The target is shikimate kinase from Bacteria candidate phyla.

Target sequence: MSDNVILVGFMGAGKSSVGRLLAKRLGRCFVETDDMITAKEGCLIPEIFTAKGEPHFRALEDEAVRLLALKRGDVIATGGGLPCREGRVEALQALGTVVWLSGELATLLERARRTGDRPMLDGKTREEIEALYKSREPYYAKADLGVDTTRLTPDQVAAEVWKALQARARPPHPALSPTGGEGSASR

Starting binder sequence: DDDDDDEEFERDFSVFMRMLRRMIYGPDSGLSPEQKRRLREAYDLLLERRDDPEFRKSFLRFYIDVYI

All structures and effects described here are predictions from models, and none has been checked by experiment.

Asp65Tyr: predicted to be a worse binder than the starting design. Asp65, in the binder's third helix, forms a salt bridge with target Arg85. Tyrosine gives this up, instead lying against target Phe57, Arg58 and Gly81 and hydrogen bonding to Glu61 and Arg88. The added contacts apparently do not make up for replacing a small acid near the target's arginines.

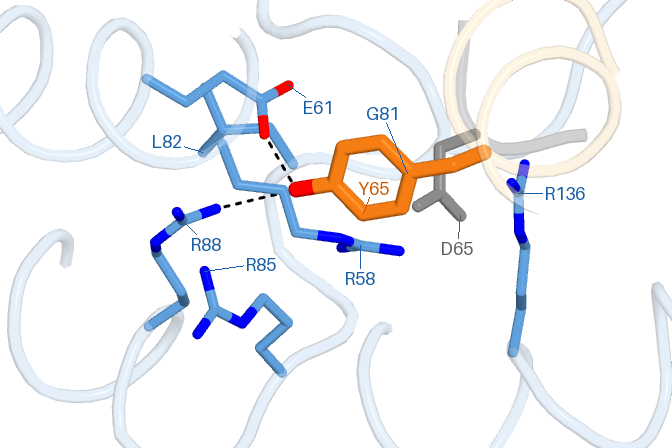
Asp65Tyr near target Arg58, Glu61, Arg85 and Arg88, with the old side chain in gray, the new in orange and target residues in blue. Dashes in these pictures mark polar contacts in a single prediction; the text counts only contacts that most of the models share.

Once Arg38Pro is made, the modelled interaction is severely undermined. Arg38, in the binder's second helix, pairs with target Glu47, and the variant has no reliable bound position. Proline removes the charge and tends to disrupt helices, so either could be responsible.

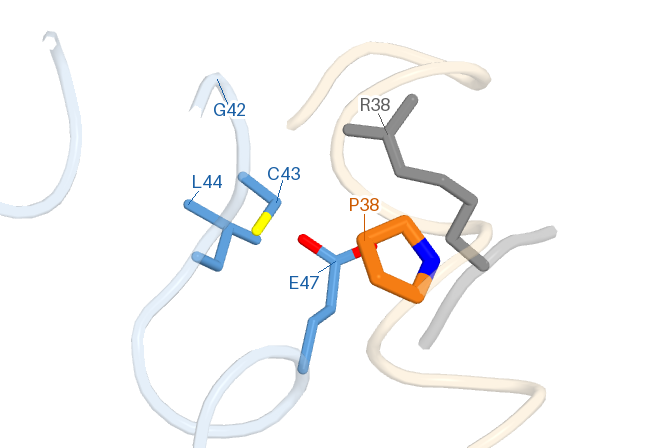
Arg38Pro, overlaid on the earlier design's pose, near target Leu44 and Glu47.

If we introduce Val15Arg+Asp65Ala, we see looser predicted binding. In the binder's first helix, Val15 rests on target Met120 and Asp122, whereas arginine lies against Asp122 and Gly123 without forming a salt bridge. Ala65 loses the pairing with target Arg85 and only grazes the surface. Either substitution could explain the decline.

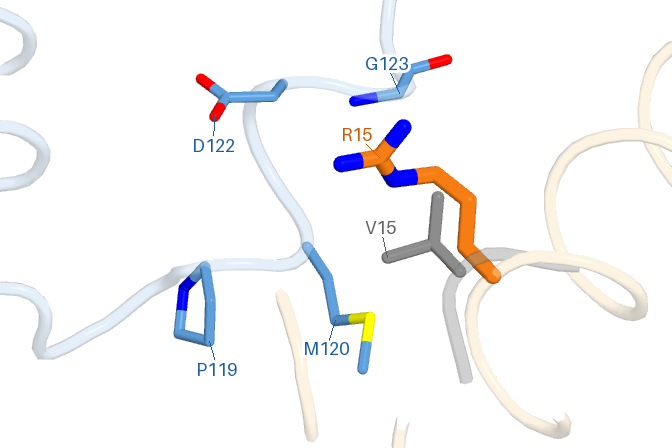
Val15Arg near target Met120, Asp122 and Gly123.

Carrying Phe59Arg+Asp65Glu, the binder is expected to attach far less firmly. No dependable pose emerges. Arginine puts a charge where the third helix had an aromatic ring against target Phe49, a plausible cause, although the longer acid at position 65 may also contribute.

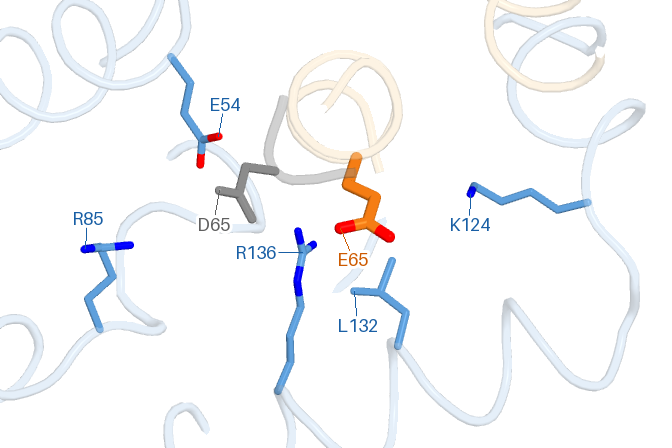
Asp65Glu near target Glu54, Arg85 and Arg136.

Arg49Tyr: predicted to be a much worse binder. Arg49, in the binder's second helix, hydrogen bonds to the backbone of target Thr50. A rigid tyrosine may be unable to reproduce that bond, but the variant's placement is too uncertain to tell.

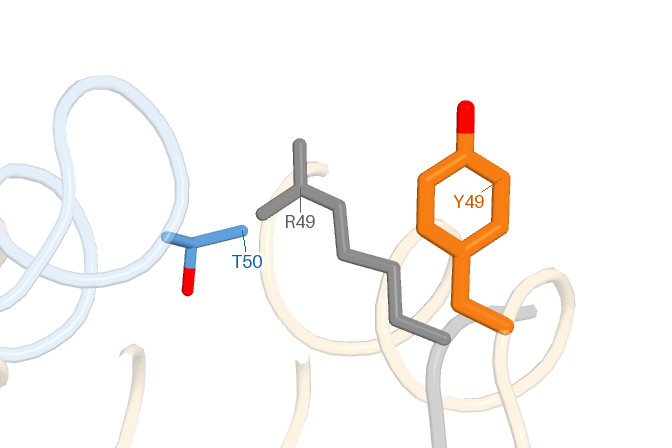
Arg49Tyr, overlaid on the earlier design's pose, near target Thr50.

Once Asp65Lys is made, the computed interaction is greatly weakened. Lysine turns the repulsion from target Glu54 into a salt bridge, but it loses Arg85 and brings a positive charge close to Arg58. Together with the tyrosine result, this suggests that the nearby arginines matter more to this position than Glu54 does.

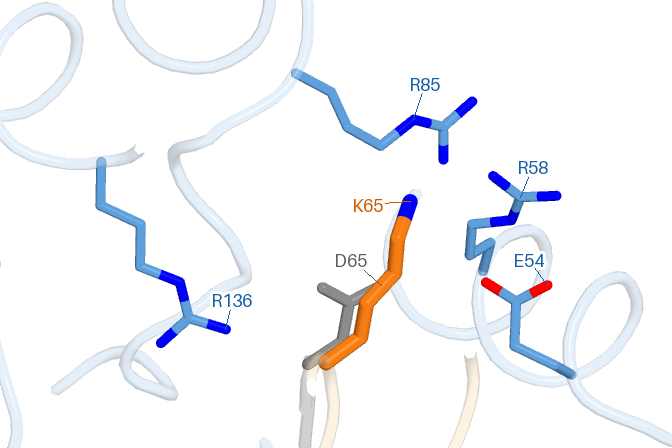
Asp65Lys near target Glu54, Arg58 and Arg85.

If we introduce Val15Ala+Ile64Thr, the model shows tighter binding. Ala15 touches target Asp122 but no longer Met120. In the binder's third helix, Thr64 trades isoleucine's packing on target Leu132 for a hydrogen bond to Lys124, while keeping its backbone bond to Arg136. The new polar contact is an appealing explanation, but neither substitution is tested alone. This variant becomes the current lead, and both are carried forward.

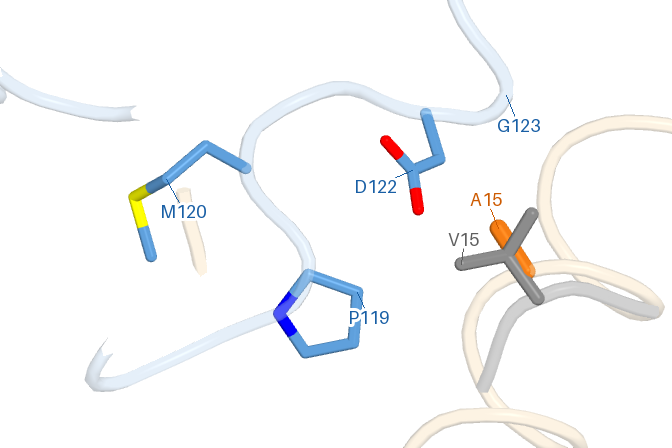
Val15Ala near target Met120 and Asp122.

Carrying Met19Arg+Arg49His, the binder is predicted to attach much less firmly than the current lead. The model cannot place it with confidence. Arginine puts a charge where Met19, in the first helix, lies on target Pro119, and histidine may be too short to reach the backbone of target Thr50. Their separate effects are unknown.

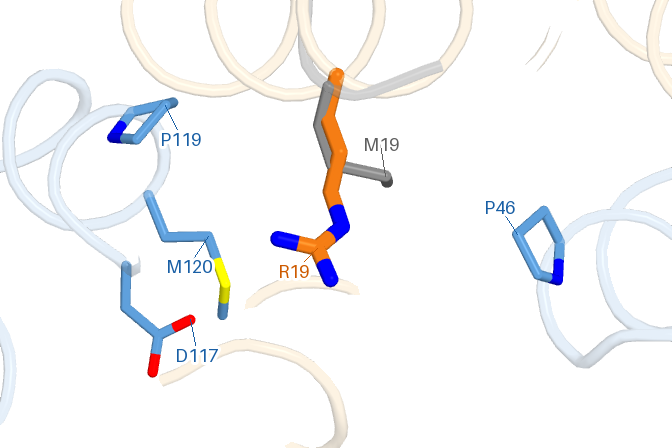
Met19Arg near target Pro119 and Met120.

Asp12Ser: predicted to be a neutral change. This first-helix position gives up its salt bridge with target Lys124, and serine hydrogen bonds to the backbone of Gly123 instead. Binder Phe16 and Met19 also regain contact with target Met120. The gains and losses seem to balance, and the current lead keeps Asp12.

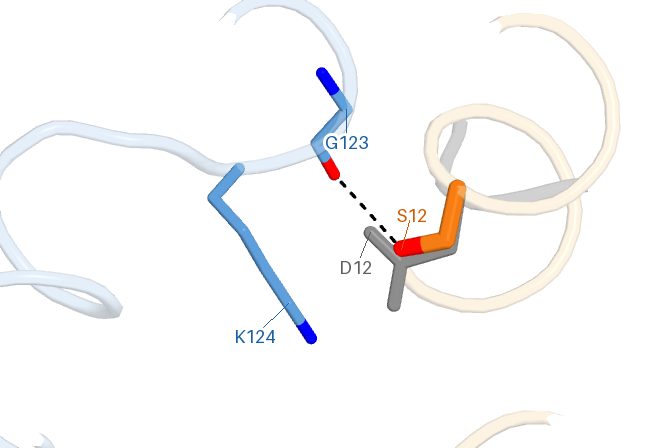
Asp12Ser near target Gly123 and Lys124.

Once Ala42Val is made, the modelled interaction is about as strong as in the current lead. Ala42, in the second helix, touches target Thr50, and valine also reaches Pro46 and Glu47. However, binder Leu39 loses target Glu47 and binder Leu46 loses target Phe49. The extra bulk appears merely to redistribute the packing, and it is not carried forward.

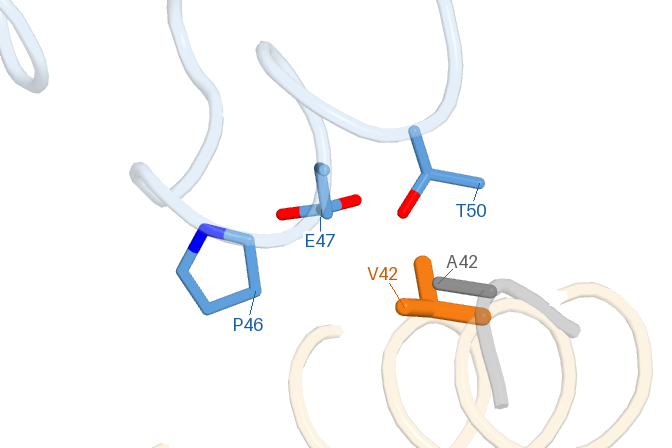
Ala42Val near target Pro46, Glu47 and Thr50.

If we introduce Leu39Glu+Leu46Met, we see far looser predicted binding. In the second helix, Leu39 lies against target Leu44 and Glu47, so glutamate here puts like charges side by side. Met46 keeps leucine's contacts with target Phe49 and Thr50. Repulsion is therefore the likelier cause, though the pair does not prove it.

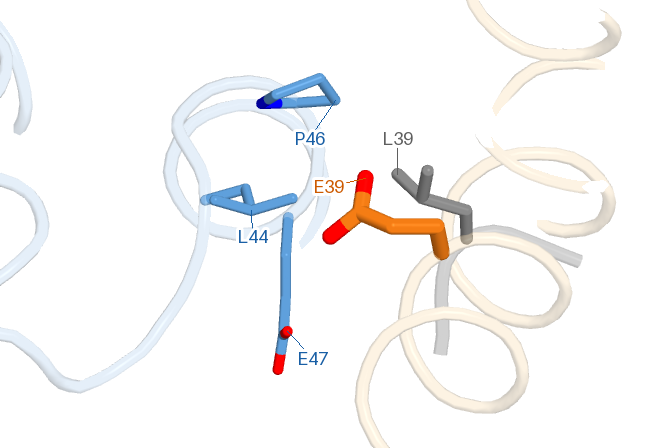
Leu39Glu near target Leu44 and Glu47.

Carrying Glu8Asp+Phe55Met, the binder is expected to attach much less firmly. Glu8, in the first helix, forms a salt bridge with target Lys124, but the shorter aspartate makes no lasting contact. Binder Arg11 also loses its hydrogen bond to target Gly123. In the third helix, Met55 still meets target Phe49, though without an aromatic ring. Both reach and ring shape may matter.

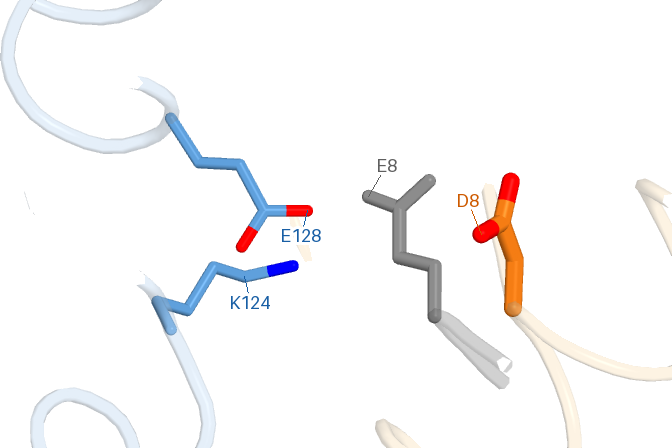
Glu8Asp near target Lys124 and Glu128.

Tyr67Phe: predicted to make little difference. Near the end of the binder's third helix, phenylalanine keeps tyrosine's contact with target Ile45 and adds Met120. The ring, rather than the hydroxyl, seems to do the work on this nonpolar surface. The current lead retains tyrosine.

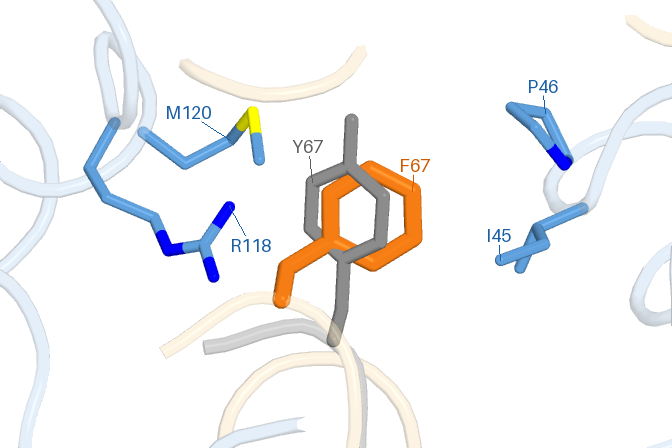
Tyr67Phe near target Ile45 and Met120.

Once Glu8Ala+Phe62Tyr is made, the computed interaction is badly undermined. Ala8 cannot pair with target Lys124. In the third helix, Tyr62 gains a hydrogen bond to the backbone of target Gly53 but loses phenylalanine's contact with Ile45, while binder Leu46 and Phe55 come away from target Phe49. The hydroxyl may disturb this hydrophobic cluster, but the missing salt bridge is also a candidate.

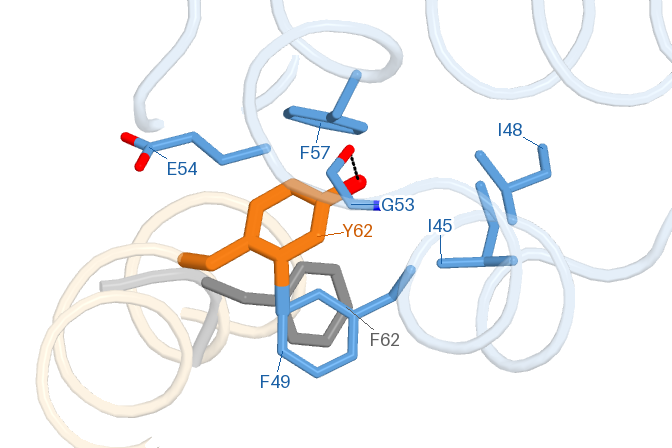
Phe62Tyr near target Ile45, Phe49 and Gly53.

If we introduce Arg22Lys+Leu46Arg, the model shows much looser binding. It finds no trustworthy arrangement for the complex. Arg22, in the first helix, only brushes target Pro119, and lysine preserves its charge. Suspicion falls mainly on Arg46, which replaces the leucine covering target Phe49 and Thr50 with a charged side chain.

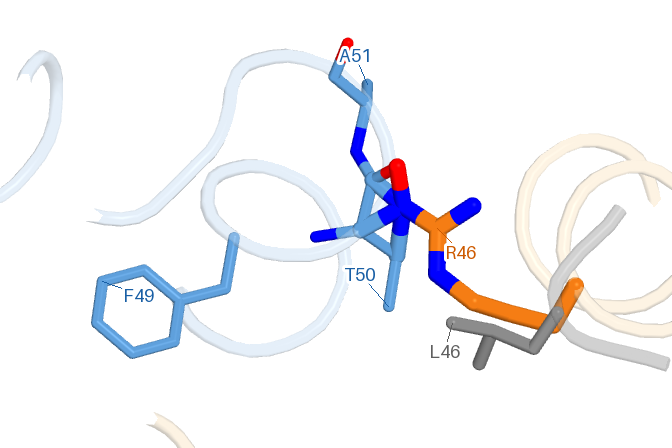
Leu46Arg near target Phe49 and Thr50.

Carrying Leu39Ala+Leu45Met, the binder is predicted to attach less firmly. Ala39 loses target Leu44 and scarcely reaches Glu47, while Met45, also in the second helix, keeps leucine's contact with target Thr50. Lost nonpolar packing at position 39 is a reasonable explanation, although methionine may play a part.

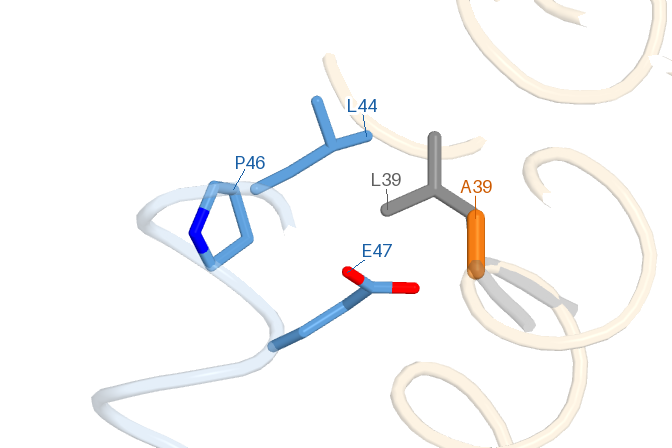
Leu39Ala near target Leu44 and Glu47.

Val66Thr: predicted to be a better binder. In the third helix, threonine keeps valine's branched shape and its contact with target Phe57, and adds a hydrogen bond to Arg58. The backbone of binder Phe62 also bonds to that arginine, while binder Asp65 loses the salt bridge it makes to it in the current lead. A small polar group seems to suit this boundary between nonpolar and charged surface, and the substitution is kept.

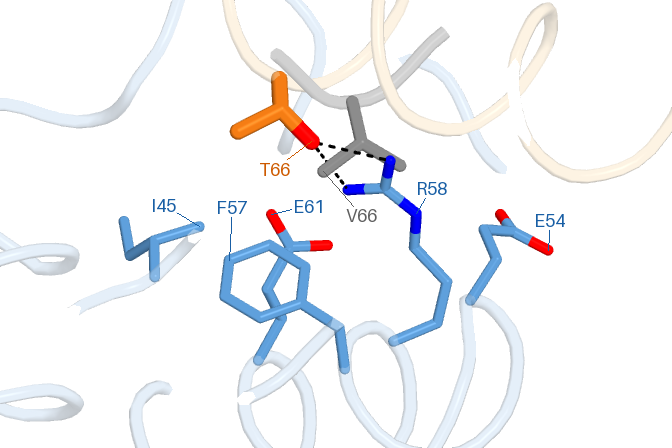
Val66Thr near target Phe57 and Arg58.

The best design overall carries Val15Ala+Ile64Thr+Val66Thr. It is predicted to bind far better than the starting design, and its interface is modelled with confidence.

Final binder sequence: DDDDDDEEFERDFSAFMRMLRRMIYGPDSGLSPEQKRRLREAYDLLLERRDDPEFRKSFLRFYTDTYI

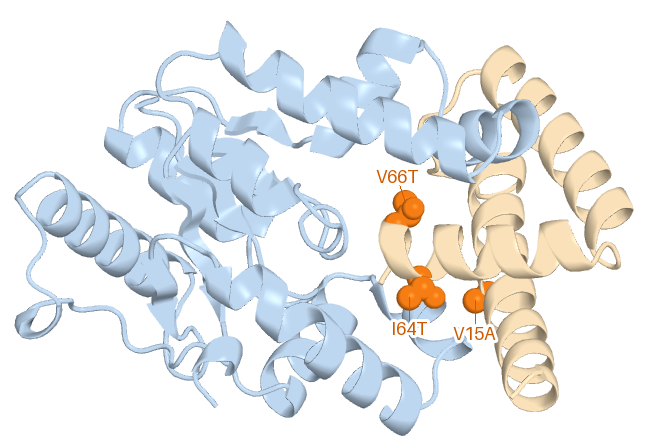
The final complex, with the target in pale blue, the binder in pale orange and side chains that differ from the start as orange spheres.

The predictions favor a binder that covers two nonpolar regions of this target. Binder Leu39, Leu46, Phe55, Phe59 and Phe62 lie over the stretch from target Leu44 to Phe57, with Phe49 as a shared partner for most of them. Binder Met19, Tyr63, Tyr67 and Ile68 gather around target Met120. These positions appear to need aliphatic or aromatic side chains, and either tyrosine or phenylalanine serves at position 67.

Around those regions, the predictions favor polar groups of suitable length: binder Glu8 for target Lys124, Arg38 for target Glu47 and Arg49 for the backbone of target Thr50. Threonine at position 66 pairs with target Arg58. Threonine at 64, adopted together with alanine at 15, bonds to target Lys124 and rests on Leu132 in the final model. Aspartate remains the preferred residue at 65, although it has no salt bridge in that model, so its contacts do not fully explain the preference. Positions 12 and 42 tolerate serine and valine, respectively.

The predictions disfavor proline at binder position 38, tyrosine at 49, and lysine or tyrosine at 65. With less certainty, because the evidence comes from paired substitutions, they also argue against charges at positions 19, 39, 46 and 59, shorter side chains at 8 and 39, and a hydroxyl on Phe62.